Nanobody variants against a helix-turn-helix domain-containing protein from Shewanella

Target, helix-turn-helix domain-containing protein: MTDFGTRLRDERIKLGLSQTEFGGHGGVRKNTQSKYETNERAPDALYLAKVAKIGVDVQYVLTGEPRAEANEDVAELLAHWNRLNGAQRSILMMLITELTTNQNGFNK

Starting nanobody, numbered straight along the chain: QVQLVESGGGLVQPGGRLRLSCAASGFIFSLYFMQWYRQSPGTERELVAAINPSGSSTDYGDSVKGRFTISRDNAKTTVYLEMNSLKPEDTATYYCSALNSGSTYWGRGTQVTVSS

The two are predicted to dock like this:
């Protein structure tokens, strides 16, 4: 089971940054960044807001659950959905319901 | 296939300016943070600038704040770095990077040399 410090380290490594560079973007020095990554100290909300600006998945760091929008198919679908009006969305949901209802069976 | 292709690097005198471009393909550009990194020989890679997917939020390394500007054009799937008041310490290979929760992609880099 991953913990907060491990997930924060995962995000830093994903960005390819040293503790010194990453900590600087969060407004802290290397020693403080190291303590966050080993769970010796918890960062505050201001630190988290700063590292979010460089692409850290703060939801993952805090909860262990990545943001859902990482799935490209779902995110593309959502982008199209957001351009539809209510009538268009109703038609689309009706079609999706028909397709997903019939997918596991067949009409006799 | 994912591609990130940087361009616009070159040799420039101190105080000069350059505009880097990074053309992206092979992924849904508007869903990714875009970033510029740089690295000089013998130094650690550093994050120069980052911009969120919509382009509404940016961040910069301390050494370039006020001199560099990151921007993106989601219709052209391109991210830019405007570099003003260039200094010899800005000399580096500049890399474009694309990031979401599941994936990180890197370009090959473009050389920027600031020398009199």
């Amino acid at each position: 089971m991953t913990d907060f410090g491990t997930r924060l380290r995962d995000e830093r490594i994903k960005l390819g940054l040293s503790q010194t560079e990453f900590g600087g973007h969060g407004g802290v020095r290397k020693n403080t960044q190291s303590k966050y990554e080993t769970n010796e100290r918890a960062p505050d909300a201001l630190y988290l807001a700063k590292v979010a600006k460089i692409g850290v998945d703060v939801q993952y760091v805090l909860t262990g659950e990545p943001r859902a929008e990482a799935n490209e198919d779902v995110a593309e679908l959502l982008a199209h959905w957001n351009r539809l009006n209510g009538a268009q969305r109703s038609i689309l949901m009706m079609l999706i319901t028909e397709l997903t209802t019939n997918q596991n069976g067949f009409n006799k | 296939q994912v591609q990130l292709v940087e361009s616009g690097g070159g040799l420039v005198q101190p105080g000069g300016r350059l505009r880097l471009s990074c053309a992206a393909s092979g992924f849904i550009f508007s869903l990714y943070f875009m970033q510029w990194y740089r690295q000089s020989p013998g130094t650690e890679r550093e994050l120069v600038a980052a911009i969120n997917p919509s382009g509404s939020s940016t961040d910069y390394g301390d050494s370039v704040k006020g001199r560099f500007t990151i921007s993106r054009d989601n219709a052209k799937t391109t991210v830019y770095l405007e570099m003003n008041s260039l200094k010899p310490e800005d000399t580096a290979t500049y890399y474009c990077s694309a990031l979401n929760s599941g994936s990180t992609y890197w370009g090959r880099g473009t050389q920027v040399t600031v020398s009199s």

Everything said here about structure and binding comes from computer models, and no experiment has yet checked any of it.

1. The first variant carries p.Thr58His/p.Ser101Trp. It is predicted to bind worse than the starting design, which therefore remains the current lead. Thr58, in CDR2, makes only slight contact with target Lys53. Ser101, in CDR3, does more: its backbone hydrogen-bonds target Lys14, and it also hydrogen-bonds target Asp57. Neither new side chain can be placed reliably, so their contacts are unknown. Losing the small, polar serine next to Asp57 may be part of the cost, but the two swaps were made together and their effects cannot be separated.

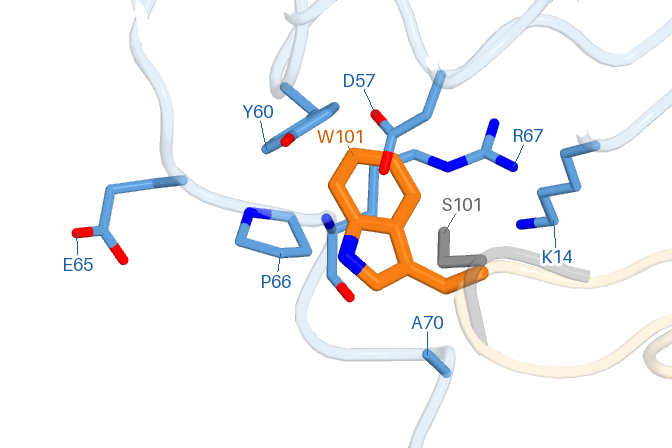
Close-up of p.Ser101Trp laid onto the earlier design's pose, with the old side chain in gray, the new one in orange and target residues, including Lys14, Asp57 and Arg67, in blue. The close-ups each come from a single predicted structure, whose polar contacts are dashed; the text goes by what most predictions agree on, which may be fewer bonds.

2. Next comes p.Phe27His, a single swap in CDR1. Computed binding stays about the same, and the starting design is kept as the current lead. Phe27 makes only a glancing contact with target Glu72. His27 makes similarly light contact elsewhere, with target Ala79 and Arg83. Exchanging one weak contact for another would be expected to change little, which fits the result.

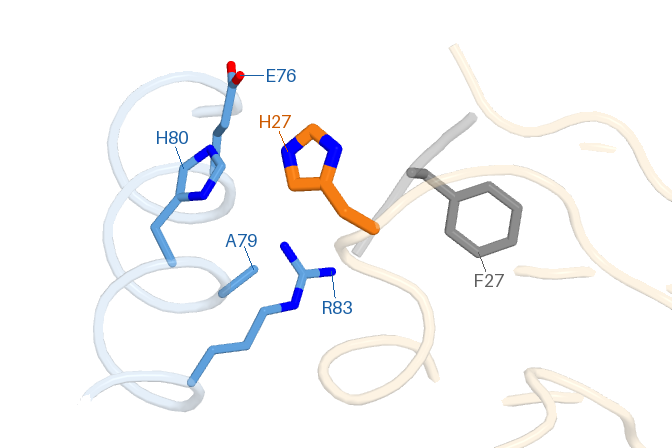
Close-up of p.Phe27His with the old binder laid onto the new pose, showing target residues Glu76, Ala79, His80 and Arg83.

3. The third variant combines p.Ala50Met in CDR2 with p.Asn100Gln in CDR3. Computed binding goes down, and the current lead does not change. Ala50 packs against target Ile54, while Asn100 hydrogen-bonds target Lys14 through its backbone. The model settles on no dependable position for either replacement. Methionine is much larger than alanine and may be hard to accommodate beside Ile54, though the glutamine could also contribute to the loss.

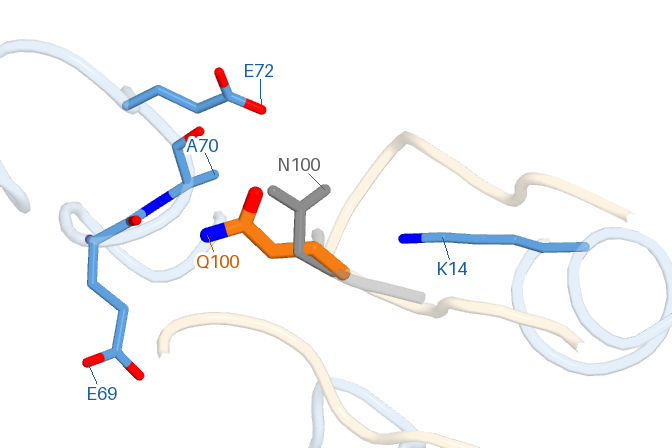
Close-up of p.Asn100Gln laid onto the earlier design's pose, showing target residues Lys14, Glu69, Ala70 and Glu72.

4. Here the swaps are p.Phe33Tyr in CDR1 and p.Thr104Asp in CDR3. The pair is predicted to bind worse, so the starting design is still the current lead. Phe33 packs on target Ile54 and Gly55, and Thr104 lightly touches target Lys14. The contacts of the new side chains are uncertain. Tyrosine adds a polar hydroxyl where phenylalanine met a largely nonpolar surface, which may be unfavorable. The negative charge of aspartate might have been expected to suit Lys14, but any such benefit does not rescue the pair.

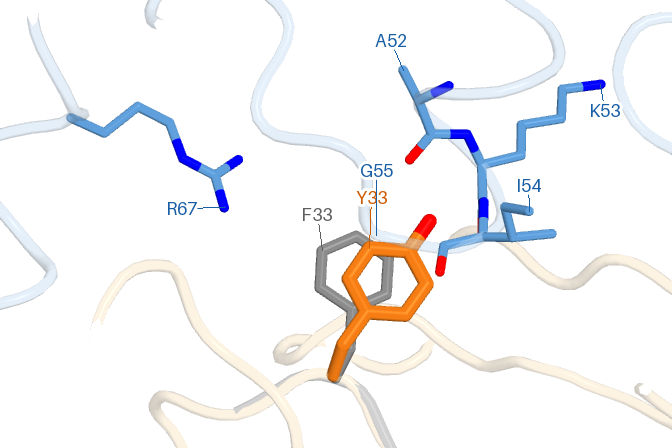
Close-up of p.Phe33Tyr laid onto the earlier design's pose, showing target residues Ala52, Lys53, Ile54, Gly55 and Arg67.

5. This variant joins p.Asp59Phe in CDR2 to p.Ser103Tyr in CDR3. Computed binding falls, and the current lead stays in place. Asp59 hydrogen-bonds target His25 and packs on target Lys53 and Ile54, whereas Ser103 has no lasting contact with the target. Neither aromatic replacement has a trustworthy placement. The phenylalanine side chain cannot hydrogen-bond His25 and has no charge to complement Lys53, a plausible reason for the drop, although Tyr103 cannot be ruled out as a cause.

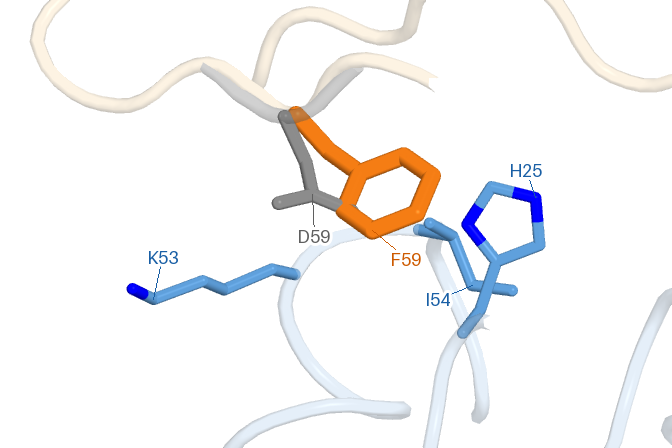
Close-up of p.Asp59Phe laid onto the earlier design's pose, showing target residues His25, Lys53 and Ile54.

6. Two CDR3 positions change together in p.Asn100Met/p.Thr104Gln. Predicted binding is roughly level with that of the starting design, which continues as the current lead. Asn100 contributes a backbone hydrogen bond to target Lys14, and Thr104 only grazes the same lysine. The model does not show clearly what the new side chains touch. Because the Asn100 contact comes from the backbone, it could in principle survive a change of side chain, which would be consistent with the small effect.

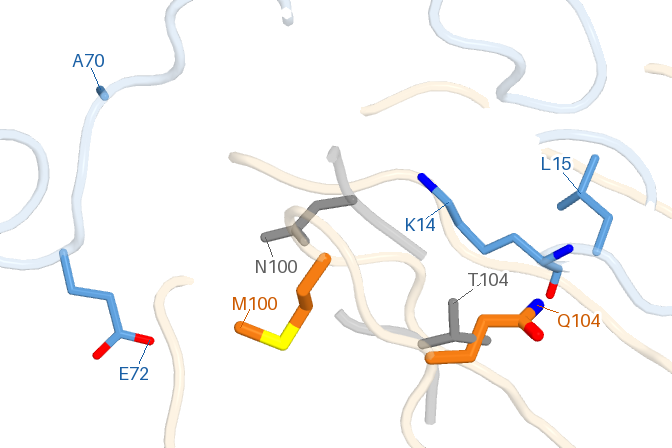
Close-up of p.Asn100Met/p.Thr104Gln, showing target residues Lys14, Leu15, Ala70 and Glu72.

7. In the seventh variant, p.Ser101Tyr is made alone in CDR3. It is predicted to bind worse than the starting design, and the current lead is unchanged. Ser101 hydrogen-bonds target Lys14 through its backbone and also hydrogen-bonds target Asp57. Where the tyrosine settles is unclear. The likely cost is the polar contact with Asp57, with no dependable new packing in view to repay it.

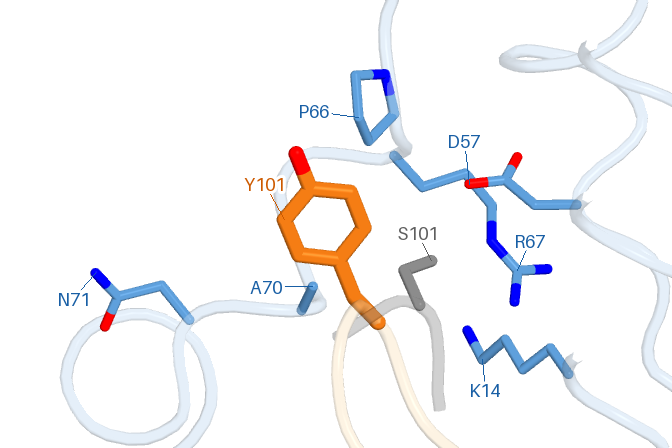
Close-up of p.Ser101Tyr laid onto the earlier design's pose, showing target residues Lys14, Asp57, Pro66, Arg67, Ala70 and Asn71.

8. The next pair, also in CDR3, is p.Leu99Tyr/p.Thr104Val. Computed binding goes up, so both swaps are carried forward and this variant becomes the current lead. Leu99 packs on target Lys14, Leu15 and Gly55. Tyr99 keeps all three contacts and adds a hydrogen bond to target Glu11. Val104, like Thr104 before it, only brushes Lys14. The visible gain is at Tyr99, which offers both a ring for packing and a polar group, but the pair was not split, so the improvement belongs to the two together.

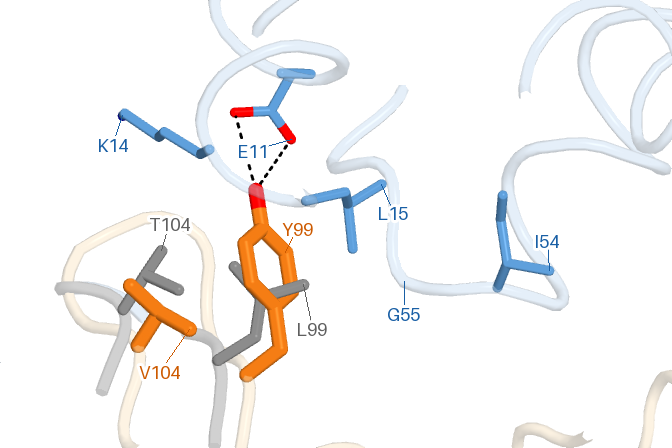
Close-up of p.Leu99Tyr/p.Thr104Val, showing target residues Glu11, Lys14, Leu15, Ile54 and Gly55.

9. On this new background, p.Tyr32Ser is tried by itself in CDR1. It is predicted to bind far worse, and the current lead keeps Tyr32. That tyrosine hydrogen-bonds target Glu72, while the serine has no reliably modelled contact. Serine is still polar but much smaller and has no ring, so it may simply be unable to replace what tyrosine provides here.

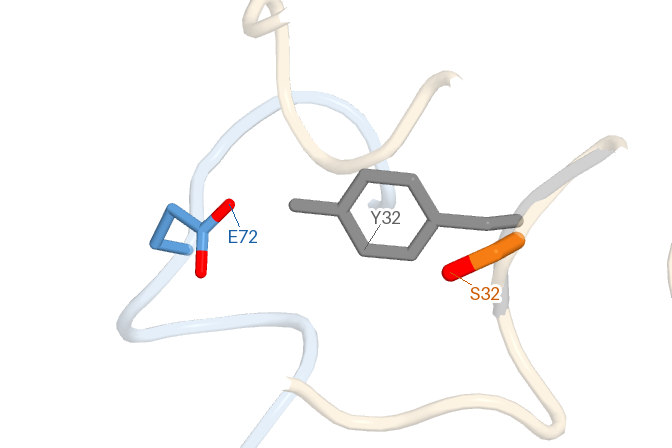
Close-up of p.Tyr32Ser laid onto the earlier design's pose, showing target residue Glu72.

10. The tenth variant carries p.Phe33Leu in CDR1 and p.Asp59Gly in CDR2. Computed binding drops sharply, leaving the current lead as it was. Phe33 packs on target Ile54 and Gly55. Asp59 hydrogen-bonds target His25 and packs on target Lys53 and Ile54. No firm contacts can be assigned to the replacements. Glycine has no side chain with which to keep the bond to His25, and leucine lacks the aromatic ring; either loss, or both, could matter.

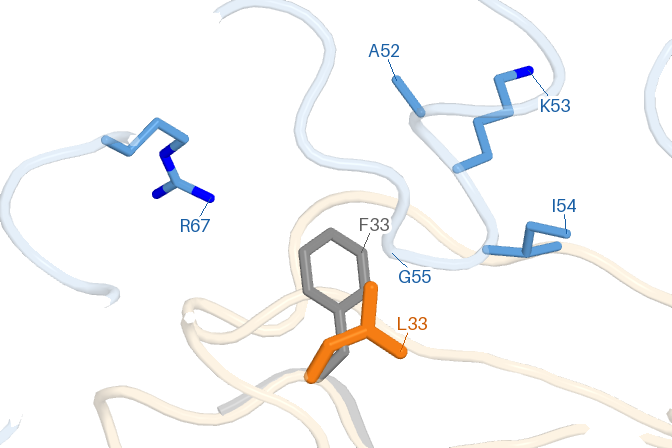
Close-up of p.Phe33Leu laid onto the earlier design's pose, showing target residues Ala52, Lys53, Ile54, Gly55 and Arg67.

11. A single CDR2 swap follows, p.Ala50Tyr. It is predicted to bind far worse, and Ala50 stays in the current lead. The alanine packs on target Ile54; the contacts of the tyrosine cannot be read with any assurance. Since this swap stands alone, the loss can be assigned to position 50. The most likely explanation is size, with too little room beside Ile54 for a large ring.

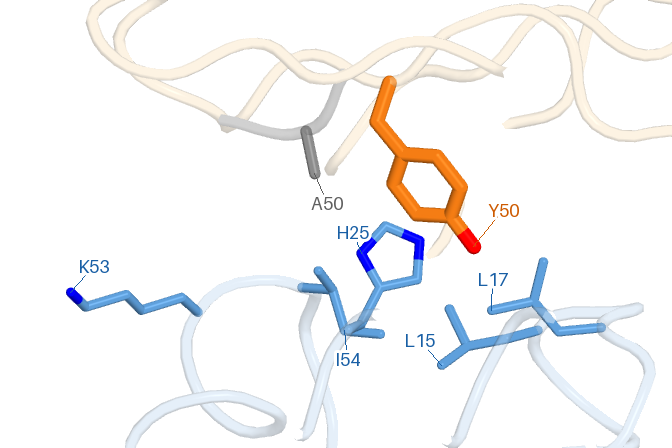
Close-up of p.Ala50Tyr, showing target residues Leu15, Leu17, His25, Lys53 and Ile54.

12. The twelfth variant pairs p.Ser57Thr in CDR2 with p.Gly102Ser in CDR3. Computed binding falls by a large margin, and neither swap is kept in the current lead. Both original residues sit at the fringe of the contact: Ser57 only lightly meets target Lys53, and Gly102 only lightly meets target Ala70. The new side chains have no dependable placement. These contacts do not explain so large a fall from two such modest changes.

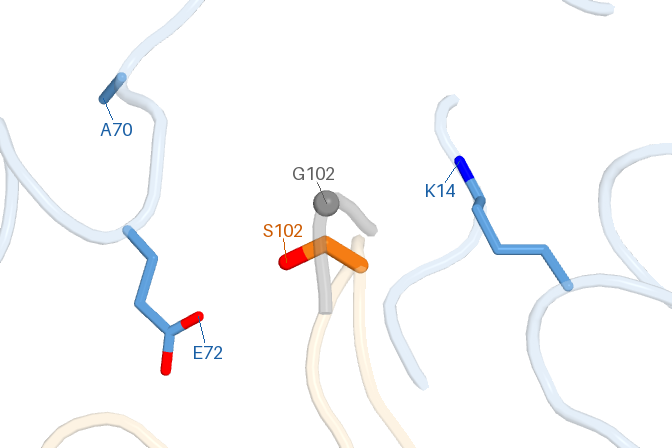
Close-up of p.Gly102Ser, showing target residues Lys14, Ala70 and Glu72.

13. The swaps p.Phe33Trp in CDR1 and p.Asn100Asp in CDR3 are tested together. The result is predicted to be far worse, and the current lead holds. Phe33 packs on target Ile54 and Gly55. In this lead, the side chain of Asn100 hydrogen-bonds the backbone of target Glu69. The model gives no clear view of either new residue. Aspartate places a negative charge near the acidic Glu69, which may repel it, while tryptophan may be too big for the place phenylalanine fills; the pair does not show which matters more.

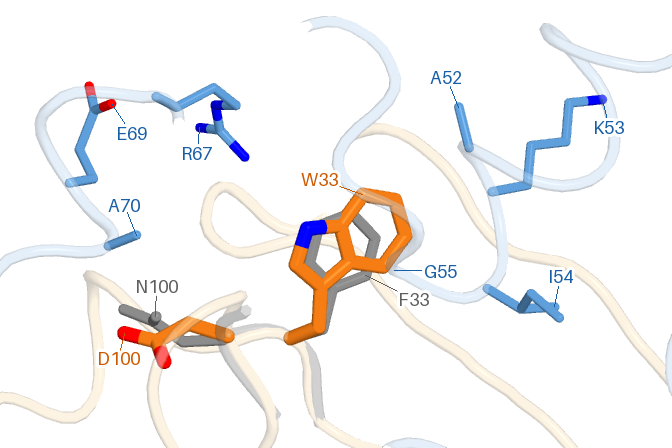
Close-up of p.Phe33Trp/p.Asn100Asp laid onto the earlier design's pose, showing target residues including Ile54, Gly55, Arg67, Glu69 and Ala70.

14. This variant brings together p.Ala50Leu in CDR2 and p.Tyr99Glu in CDR3. Computed binding again goes down steeply, with no change to the current lead. Ala50 packs on target Ile54. Tyr99 hydrogen-bonds target Glu11 and packs on target Lys14, Leu15 and Gly55. Neither replacement is placed with any certainty. Glutamate would bring like charge towards Glu11, a probable handicap, but the larger leucine at position 50 may share the blame.

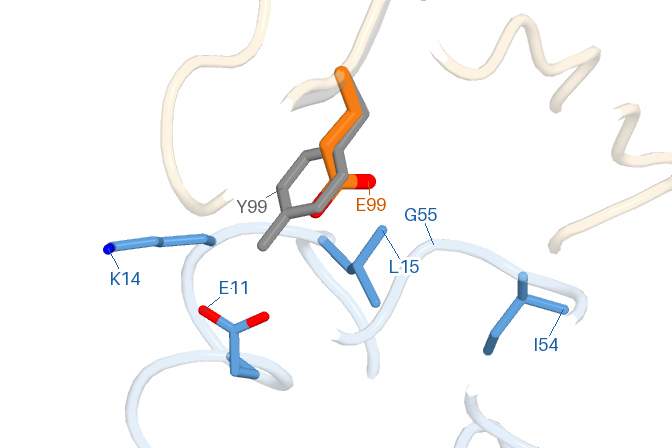
Close-up of p.Tyr99Glu laid onto the earlier design's pose, showing target residues Glu11, Lys14, Leu15, Ile54 and Gly55.

15. Two CDR3 tyrosines are replaced in p.Tyr99Thr/p.Tyr105Lys. Predicted binding is about equal to that of the current lead, which is retained with both tyrosines. Thr99 gives up the hydrogen bond to target Glu11 and packs only on target Leu15. Lys105, in contrast, forms a salt bridge with target Glu72, where Tyr105 made only light contact. The backbone of Asn100 also gains a hydrogen bond to target Lys14, and Val104 now packs on that lysine. The gains may roughly offset the losses.

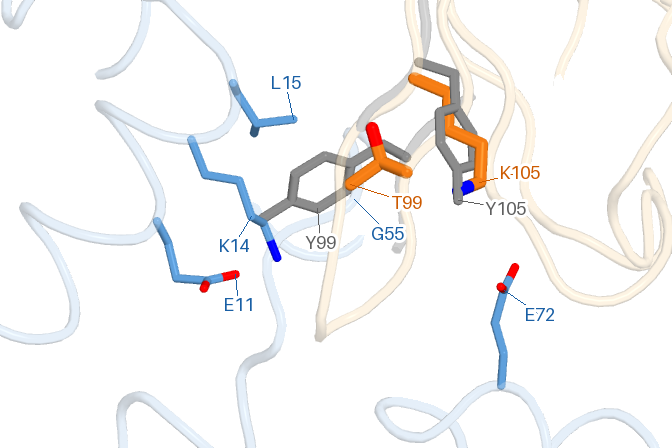
Close-up of p.Tyr99Thr/p.Tyr105Lys, showing target residues Glu11, Lys14, Leu15, Gly55 and Glu72.

16. The sixteenth variant has p.Leu31Met in CDR1 and p.Ser101Tyr in CDR3. It is predicted to bind better, and both swaps join Tyr99 and Val104 in a new current lead. Leu31 packs on target Ala75, and Met31 packs on target Ala79 instead. Ser101 hydrogen-bonds Lys14 through its backbone, and it both hydrogen-bonds and packs on Asp57. Tyr101 exchanges those bonds for broad packing over target Gly55, Val56, Asp57, Arg67, Glu69 and Ala70. That wider contact may repay the lost polar ones. The same tyrosine did poorly alone on the starting design, so its surroundings appear to matter, and Met31 may contribute too.

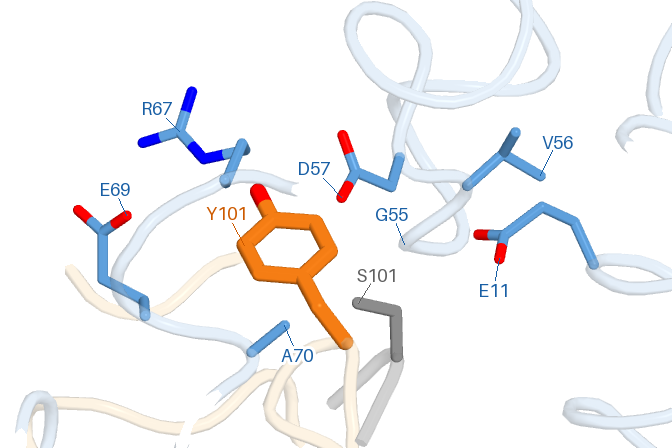
Close-up of p.Ser101Tyr, showing target residues including Gly55, Val56, Asp57, Arg67, Glu69 and Ala70.

17. Another single CDR1 swap is p.Gln35Ile. It is predicted to bind far worse, so Gln35 remains in the current lead. The glutamine side chain hydrogen-bonds the backbone of target Ile54. Isoleucine has no polar side-chain group to make that bond, and no reliable substitute contact is modelled. Loss of this hydrogen bond is the simplest explanation.

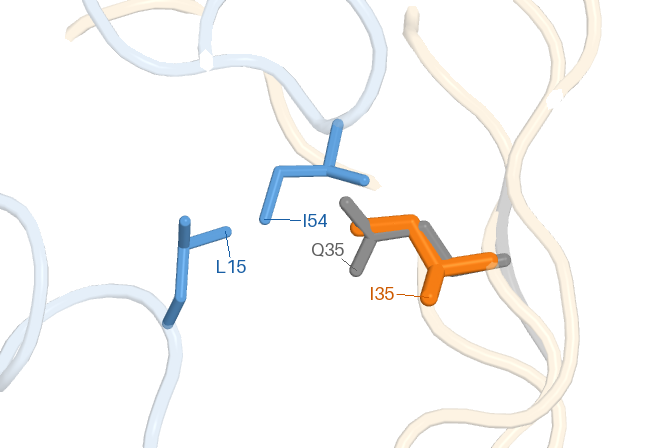
Close-up of p.Gln35Ile laid onto the earlier design's pose, showing target residues Leu15 and Ile54.

18. The last variant returns to CDR1 with p.Phe27His. Computed binding goes up, and the swap is carried into the lead. On this background Phe27 has no stable contact with the target, whereas His27 packs on target His80. Met31 now also reaches target Leu78. The added packing probably helps. The identical swap made no clear difference on the starting design, which suggests that its value depends on the swaps accepted in between.

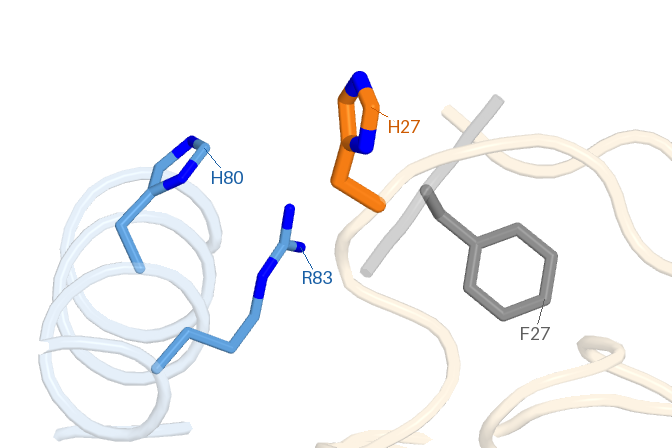
Close-up of p.Phe27His with the old binder laid onto the new pose, showing target residues His80 and Arg83.

This last variant is the best design overall, predicted to bind far better than the starting nanobody. It combines p.Phe27His/p.Leu31Met/p.Leu99Tyr/p.Ser101Tyr/p.Thr104Val, and its modelled interface carries moderate confidence.

Final design: QVQLVESGGGLVQPGGRLRLSCAASGHIFSMYFMQWYRQSPGTERELVAAINPSGSSTDYGDSVKGRFTISRDNAKTTVYLEMNSLKPEDTATYYCSAYNYGSVYWGRGTQVTVSS

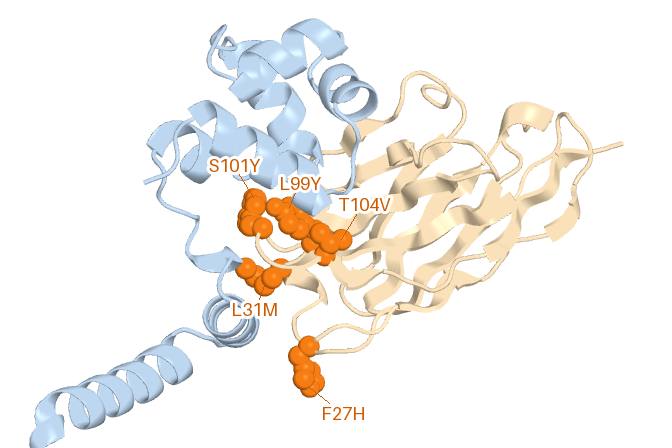
The whole final complex, with the target in pale blue, the binder in pale orange and the side chains that differ from the start shown as orange spheres.

What this target seems to want is a close fit around Ile54 and Gly55, with polar contacts around it. The predictions favor a small residue at binder position 50: tyrosine alone is costly there, and the variants with methionine or leucine also lose, though each had a partner. They favor Gln35, whose side chain bonds the backbone of Ile54. Phe33 looks worth keeping, since tyrosine, leucine and tryptophan all appear in losing variants, but never alone. Asp59, which bonds His25 and lies against Lys53, has the same standing after losses with phenylalanine and glycine.

In CDR3, the predictions favor tyrosine at 99 and 101, where rings can spread over the surface from Leu15 to Ala70. Neither is a fixed rule. Threonine at 99 holds level when Lys105 comes with it, and Tyr101 pays off only in the later background. Position 100 tolerates methionine in one pair, while aspartate, close to Glu69, is in a pair that loses heavily. Ser57 and Gly102 are best left alone together, for reasons the contacts do not reveal.

In CDR1, the models support His27 and Met31 along the helix that carries Ala75, Leu78, Ala79 and His80, again with dependence on the rest of the design. Removing Tyr32 was very costly when tested, even though it has no listed contact in the final model. This face of the target is also rich in acid, with Glu11, Glu21, Glu69, Glu72 and Glu76, so the predictions favor neutral hydrogen-bonding groups, or perhaps a positive charge near Glu72, over added negative charge. Binder Glu46 already sits close to Glu21 with like charge, and no variant here tests a replacement.